The binding site on the autoproteolytic subunit of bacterial error-prone DNA polymerase V mixes greasy strand side chains with polar loops and exposed backbone. A binder has to cover the nonpolar patches while finding partners for the polar groups it buries.

Target sequence: MEGLKIYQGGSAKKQRNEVKLSQKAETGFVSPAADHLQKPLDLEELIVHRPAATFYVRAEGNAMKASGVQDGDILVVDRSVHPSDGNIVIAAIEEEPVIRRLVKRGSRLFLISDDSRFEPITIHPDTNWLIWGVITHVIHRYEV

Starting binder, an 82-residue helical minibinder: DDDLLDFFDLLLRSQADFFAELSESIENEDDLEELLERLEEFYREIMRRAREHFGENGARNAERMVRFSFRFWRERLAAHLR

This is the structural model for those sequences.
Amino acid sequence: MEGLKIYQGGSAKKQRNEVKLSQKAETGFVSPAADHLQKPLDLEELIVHRPAATFYVRAEGNAMKASGVQDGDILVVDRSVHPSDGNIVIAAIEEEPVIRRLVKRGSRLFLISDDSRFEPITIHPDTNWLIWGVITHVIHRYEV
Amino acid sequence: DDDLLDFFDLLLRSQADFFAELSESIENEDDLEELLERLEEFYREIMRRAREHFGENGARNAERMVRFSFRFWRERLAAHLR
């Protein structure tokens, strides 16, 4: 079965390691005509709004490939974001992690895949389910 | 009756609000005991609402959801404080 590998909070093995503030690298989005006011871009500042609520998860499988999530991508998950209709979420169904789109229809909630091999999952109070967090960014590395 | 959808919205919003508050508490360097007390309050509220809406089965399912949701929270908090 195609699965999802969730990197368990990135910091699960951090012992004695400090979270480093990056040293300044001279980077920025610069046009040739406007270089005198640029300051270095800090990607973490751009992507991460609430660090204690933000996790990085490595995607496993291609259940949401048509939505831009490919196997091996790094997903930025913000657990402080309210899940809403249309969000791509990390969820657990019977304690199995999945990446799906949350869909609200009438009084029902569904977890829907881009892949037709997976039936929509109905969220029901008697089912062991959890919406773990909302995916806000996908980091896809091209081969170099 | 839309009680089921309202409960799901409440649960998901409560989870998100908790992590927003947790993030602020960590940024303010609040002590661990305060964070654990807030976690316990969150747990109690979710259980109470689940039992209110769905009885004992709801309470058991809510307990499982809360336990899974916060499984990694302790590890993240410990790493952040170290």

All structures here are computed, and every binding outcome is a prediction drawn from a modeled interface rather than a measurement. Each step alters the incumbent, the best design so far. Changes are always in the binder, and target residues are marked as such.

## Step 1: positions 64 and 65

Tried R64→E + M65→D in helix 3, where R64 grazes target N128 and M65 rests on target W129. Binding drops, per model, and no reliable pose emerges. A carboxylate probably makes poor cover for tryptophan, though either change could be responsible.

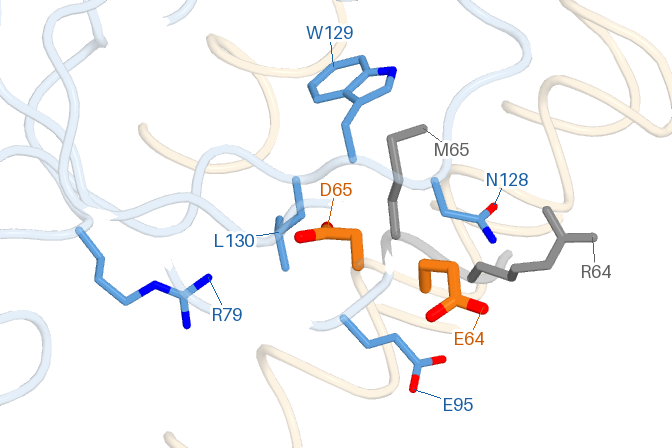
M65→D + R64→E near target N128, W129 and L130, with old side chains gray, new ones orange and target residues blue. These views use one predicted model apiece and draw its polar contacts as dashes; a bond that most other predictions lack is treated as absent in the text.

## Step 2: positions 26, 27 and 76

In I26→Y + E27→F + R76→L, I26 lies against target A52, E27 has no lasting contact, and R76 hydrogen-bonds to the backbone of target P51 and T54. The predicted affinity trails the incumbent's, with the pose uncertain. Leucine cannot make those bonds, which is one plausible cause.

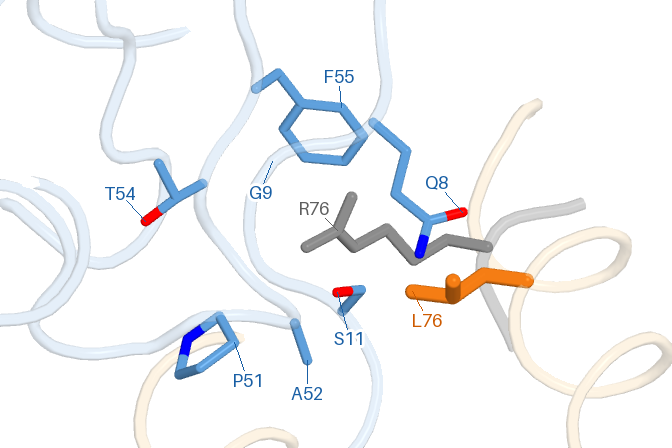
R76→L near target P51, A52, T54 and F55.

## Step 3: positions 12 and 27

L12 sits against target P83 and I131, while E27 remains unengaged. If we introduce L12→Q + E27→D, the model shows tighter binding, and both changes carry forward. Q12 keeps leucine's contacts and adds a hydrogen bond to the target I131 backbone, suggesting that an amide suits this strand edge. D27 only brushes target A12, and N61 loses its bond to the target D126 backbone.

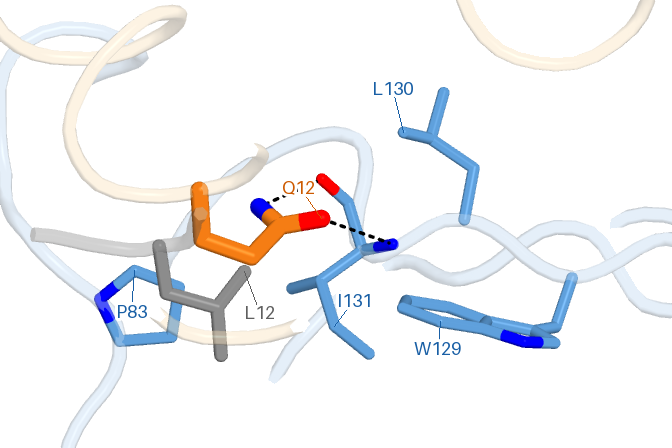
L12→Q near target P83 and I131.

## Step 4: positions 5, 27 and 54

L5→T + D27→N + F54→I alters residues touching target S107 and L109 (L5), A12 (D27, faintly) and P125 (F54). Status: predicted affinity greatly diminished, with no dependable pose. Shrinking two nonpolar contacts at once may be the cause.

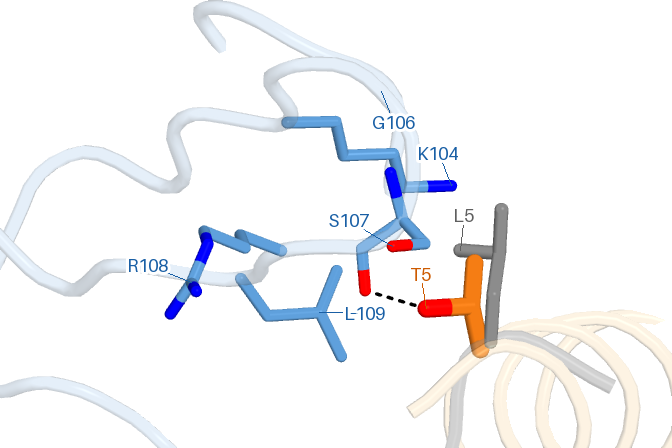
L5→T near target S107 and L109.

## Step 5: positions 15 and 23

Q15 hydrogen-bonds to target R79 and the backbone of target I131 and W132; S23 meets target R50 and bonds to the target A53 backbone. With Q15→H + S23→D, predicted binding comes out weaker. The pose shifts, both new residues make only glancing contact, and Q12, N61 and S69 lose backbone bonds. New contacts elsewhere apparently cannot replace this polar network.

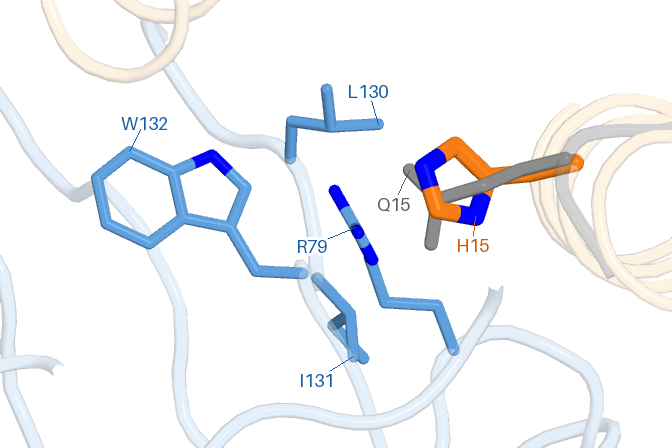
Q15→H near target R79, I131 and W132.

## Step 6: positions 7 and 11

Tried F7→K + L11→N in helix 1, where both original residues cover target W129 and L11 also reaches target L130. Binding drops sharply, per model, and the binder cannot be placed with confidence. This patch likely needs nonpolar cover.

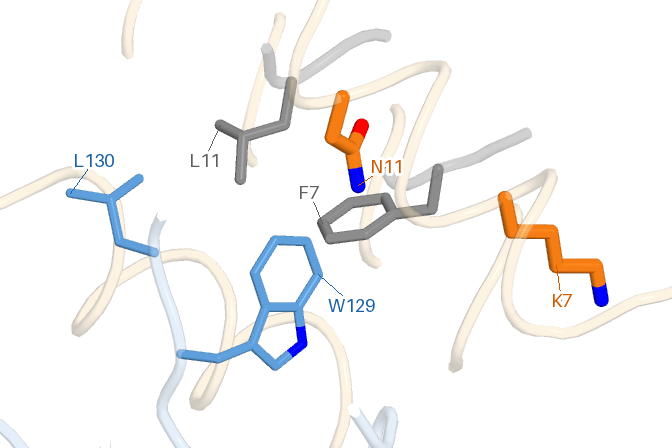
L11→N + F7→K near target W129 and L130, with the variant laid onto the earlier design's pose.

## Step 7: positions 12 and 61

Q12→I + N61→S replaces amides that bond to target backbone, at I131 and P125 respectively. The predicted affinity falls far below the incumbent's, without a trustworthy pose. Serine may be too short and β-branched isoleucine may fit badly. Lost polarity at 12 is an unlikely sole explanation, since leucine was tolerated there.

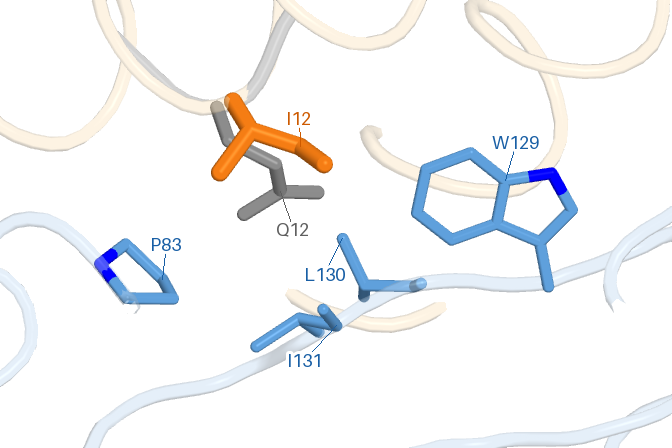
Q12→I near target P83 and I131.

## Step 8: positions 4 and 65

L4 touches target I123, H124 and P125, and M65 touches target W129. If we introduce L4→F + M65→Q, the model shows tighter binding, giving a new incumbent. F4 extends to target L109 and W129, while Q65 lies against target L130 and bonds to the target I131 backbone, which Q12 and Q15 release. N57 gains a bond to target D126. Fuller nonpolar cover and a well-placed amide may both contribute.

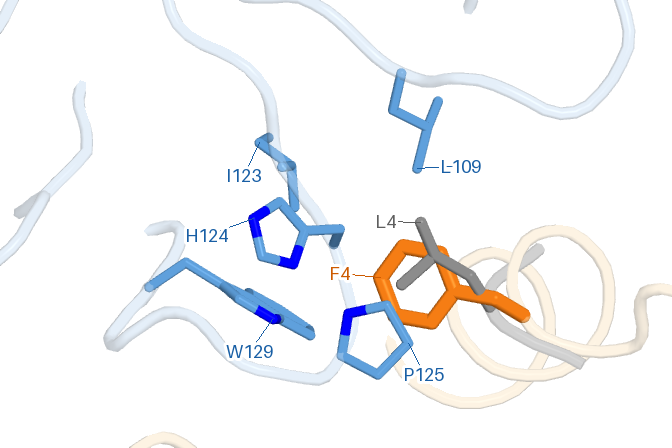
L4→F near target L109, I123, H124, P125 and W129.

## Step 9: positions 8, 26 and 79

In F8→I + I26→L + A79→L, F8 spans target L109, I123, W129 and I131, while I26 and A79 skim target A52 and Q8, respectively. Status: predicted affinity greatly diminished. I8 keeps only target L109 and W129; L26 settles against target A52, and binder L79 finds no stable partner. F54 and N61 also lose contacts. Isoleucine probably underfills the space that the ring occupied.

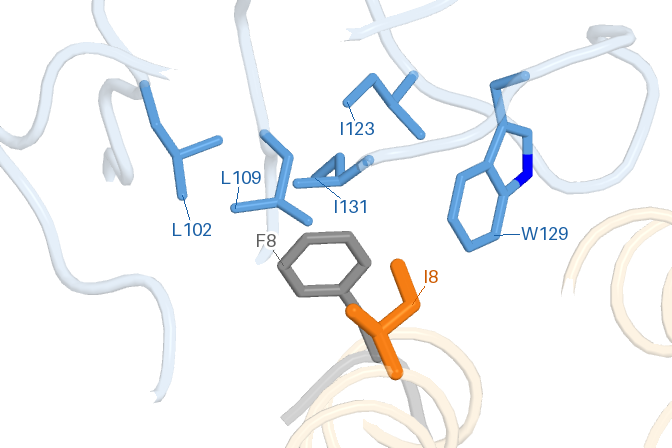
F8→I near target L102, L109, I123, W129 and I131.

## Step 10: positions 9 and 76

D9 forms a salt bridge with target K104, and R76 touches target A52 and bonds to the target T54 backbone. With D9→P + R76→L, predicted binding comes out much weaker, and the pose is unresolved. Neither replacement can make those polar bonds, and proline may also distort helix 1.

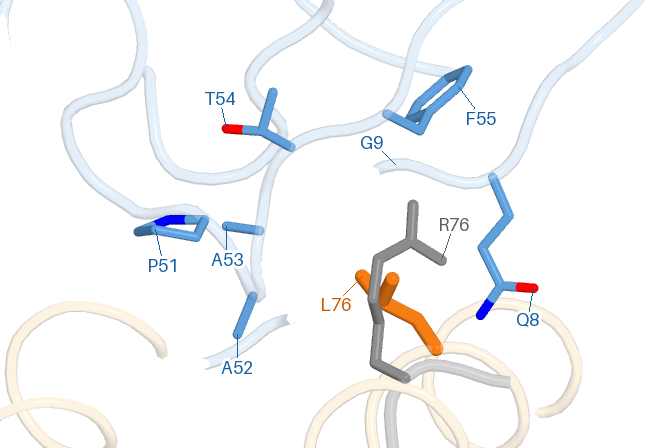
R76→L near target A52 and T54, with the variant laid onto the earlier design's pose.

## Step 11: positions 13, 19 and 48

Tried R13→E + F19→S + R48→E. R13 touches target H82, F19 touches target A53, R79 and S80, and R48 has no regular partner. Binding rises, per model, and all three carry forward. E13 keeps target H82, S19 keeps target R79 and S80, and E48 stays unengaged. Q15 now bonds to the side chain and backbone of target R79, and S23 to the target A53 backbone. Removing the ring may let these polar groups approach, though no change is tested alone.

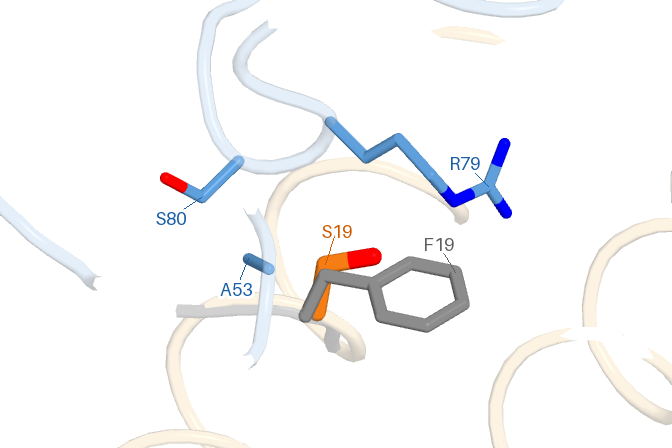
F19→S near target A53, R79 and S80.

## Step 12: positions 9 and 24

D9→E + E24→D alters the salt-bridge partner of target K104 and a residue grazing target R50. The predicted affinity about equals that of the incumbent, which stays. E9 trades its bridge for a hydrogen bond to target H82, D24 forms a bridge with target R50, and L11 and S23 each lose contact or bonding. Gains and losses seem to cancel.

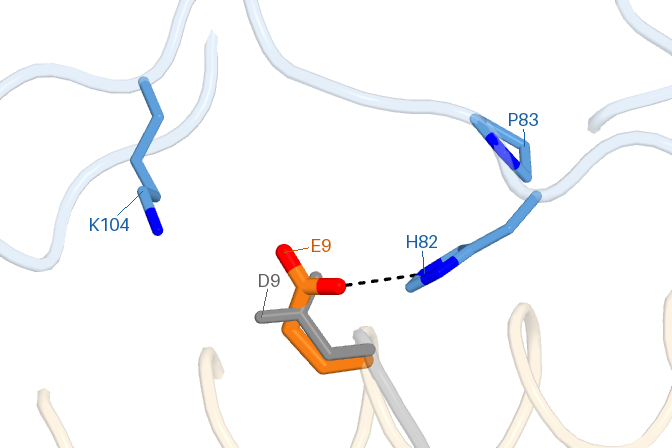
D9→E near target H82 and K104.

## Step 13: positions 5, 23 and 61

L5 touches target S107 and L109, S23 bonds to the target A53 backbone, and N61 to the backbone of target P125, T127 and W129. If we introduce L5→F + S23→A + N61→R, the model shows much looser binding. F5 adds target K104 and R61 forms a salt bridge with target D126, but the backbone bonds from 23 and 61 vanish, as does Q15's. The bridge is probably poor compensation.

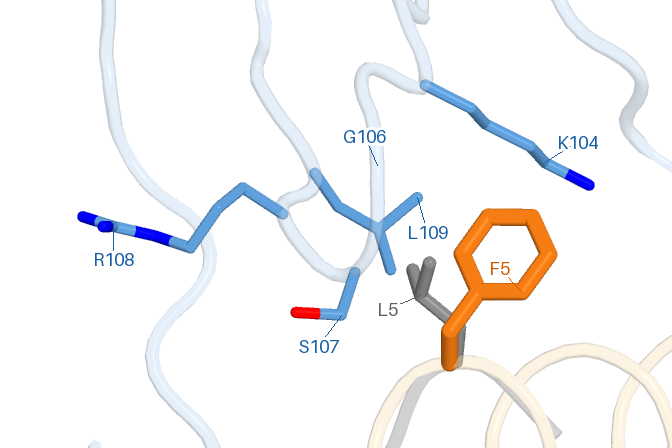
L5→F near target K104, S107 and L109.

## Step 14: positions 1 and 5

In D1→N + L5→V, D1 skims target S107 and L5 contacts target S107 and L109. Status: predicted affinity roughly retained, incumbent unchanged. N1 has no persistent partner, while V5 keeps leucine's contacts and adds target R108. A smaller aliphatic residue appears sufficient here.

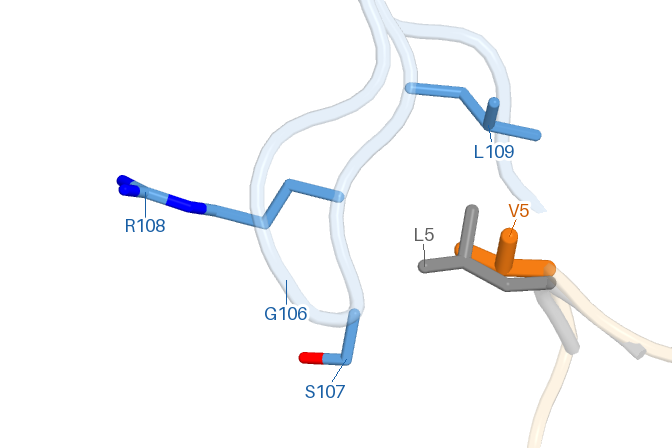
L5→V near target S107, R108 and L109.

## Step 15: positions 24 and 61

E24 grazes target R50, and N61 holds the backbone of the target's 125–129 stretch. With E24→D + N61→R, predicted binding comes out weaker. D24 again pairs with target R50, but R61 merely leans on target P125, and F8, S23 and F54 lose interactions. Since D24 was tolerated in step 12, losing the asparagine is the likelier cause.

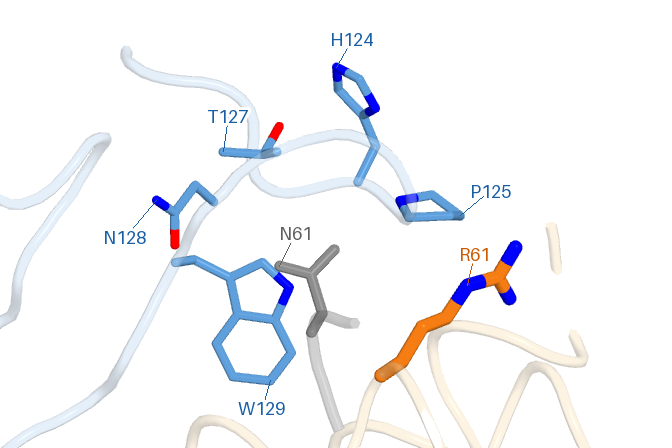
N61→R near target P125, T127 and W129.

## Step 16: positions 5 and 61

Tried L5→F + N61→R, altering the contact with target S107 and L109 and the same backbone bonds. Binding drops steeply, per model. F5 spreads to target K104, G106 and R108, yet R61 scarcely reaches target P125, F8 leaves target I123, and Q15 releases target R79. The larger loss than in step 15 suggests that a ring at 5 disturbs the fit despite touching more.

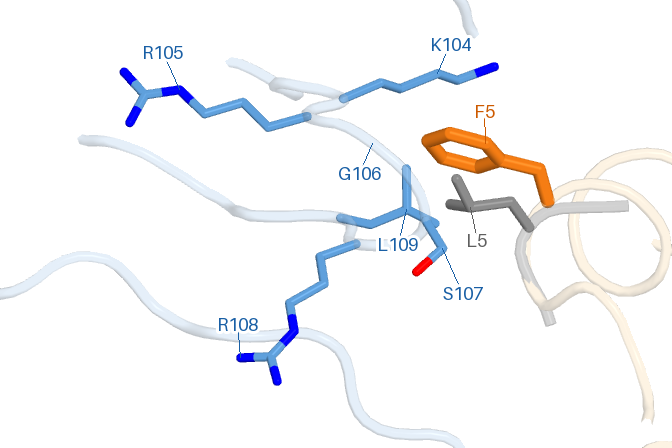
L5→F near target K104, G106, S107, R108 and L109.

## Step 17: positions 13, 24 and 64

In E13→L + E24→N + R64→V, E13 touches target H82, E24 grazes target R50, and R64 hydrogen-bonds to target N128. The predicted affinity trails the incumbent's by a wide margin. L13 and N24 keep similar contacts, V64 swaps the bond for contact with target L130, and L11 and S23 lose interactions. The missing bonds may matter, but contacts do not fully explain so large a drop.

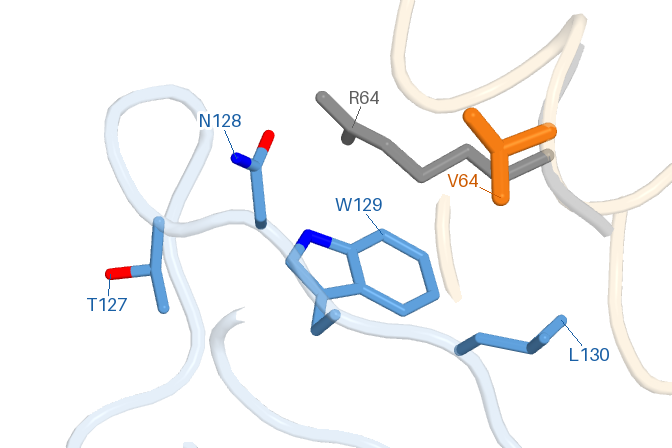
R64→V near target N128 and L130.

## Step 18: positions 5, 69 and 76

L5 touches target S107 and L109, S69 bonds to target R79, and R76 to the backbone of target A52 and T54. If we introduce L5→I + S69→T + R76→H, the model shows looser binding. I5 and T69 preserve their predecessors' contacts, whereas H76 only brushes target Q8. Histidine probably lacks the reach for those backbone bonds.

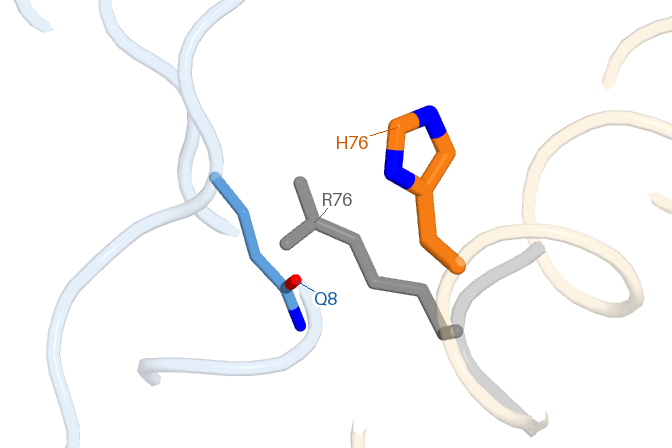
R76→H near target Q8, with the old binder laid onto the new pose.

## The resulting design

The best design is the one from step 11, carrying L4→F + L12→Q + R13→E + F19→S + E27→D + R48→E + M65→Q. It is predicted to bind far better than the start, with a confidently modeled interface.

Final sequence: DDDFLDFFDLLQESQADFSAELSESIDNEDDLEELLERLEEFYREIMERAREHFGENGARNAERQVRFSFRFWRERLAAHLR

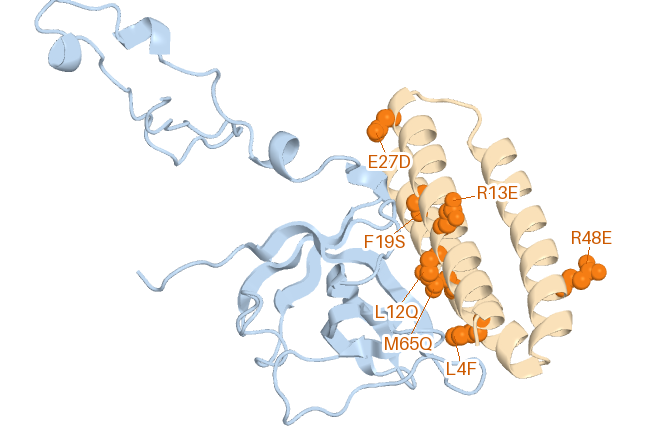
The final complex, with the target pale blue, the binder pale orange and side chains that differ from the start as orange spheres.

## What this target wants

Most changes came in groups, so single-position preferences are inferences. The predictions favor aromatic residues at binder positions 4 and 8 over target L109, I123 and W129, with nonpolar support at 7, 11 and 54 and a modest aliphatic residue at 5. F68, F72 and W73, never varied, cover target W132, F55 and A52.

Around this core, they favor polar side chains that reach target backbone: Q15 at target R79, S23 at A53, N61 along 125–129, Q65 at I131, and R76 at A52 and T54. They also favor keeping glutamine at 12, serine at 19, an acid at 9 and R64 beside target N128.

The predictions argue against charges over target W129, proline at 9, a ring at 5, a smaller residue at 8, and giving up the backbone bonds at 61 or 76, even where a salt bridge is gained.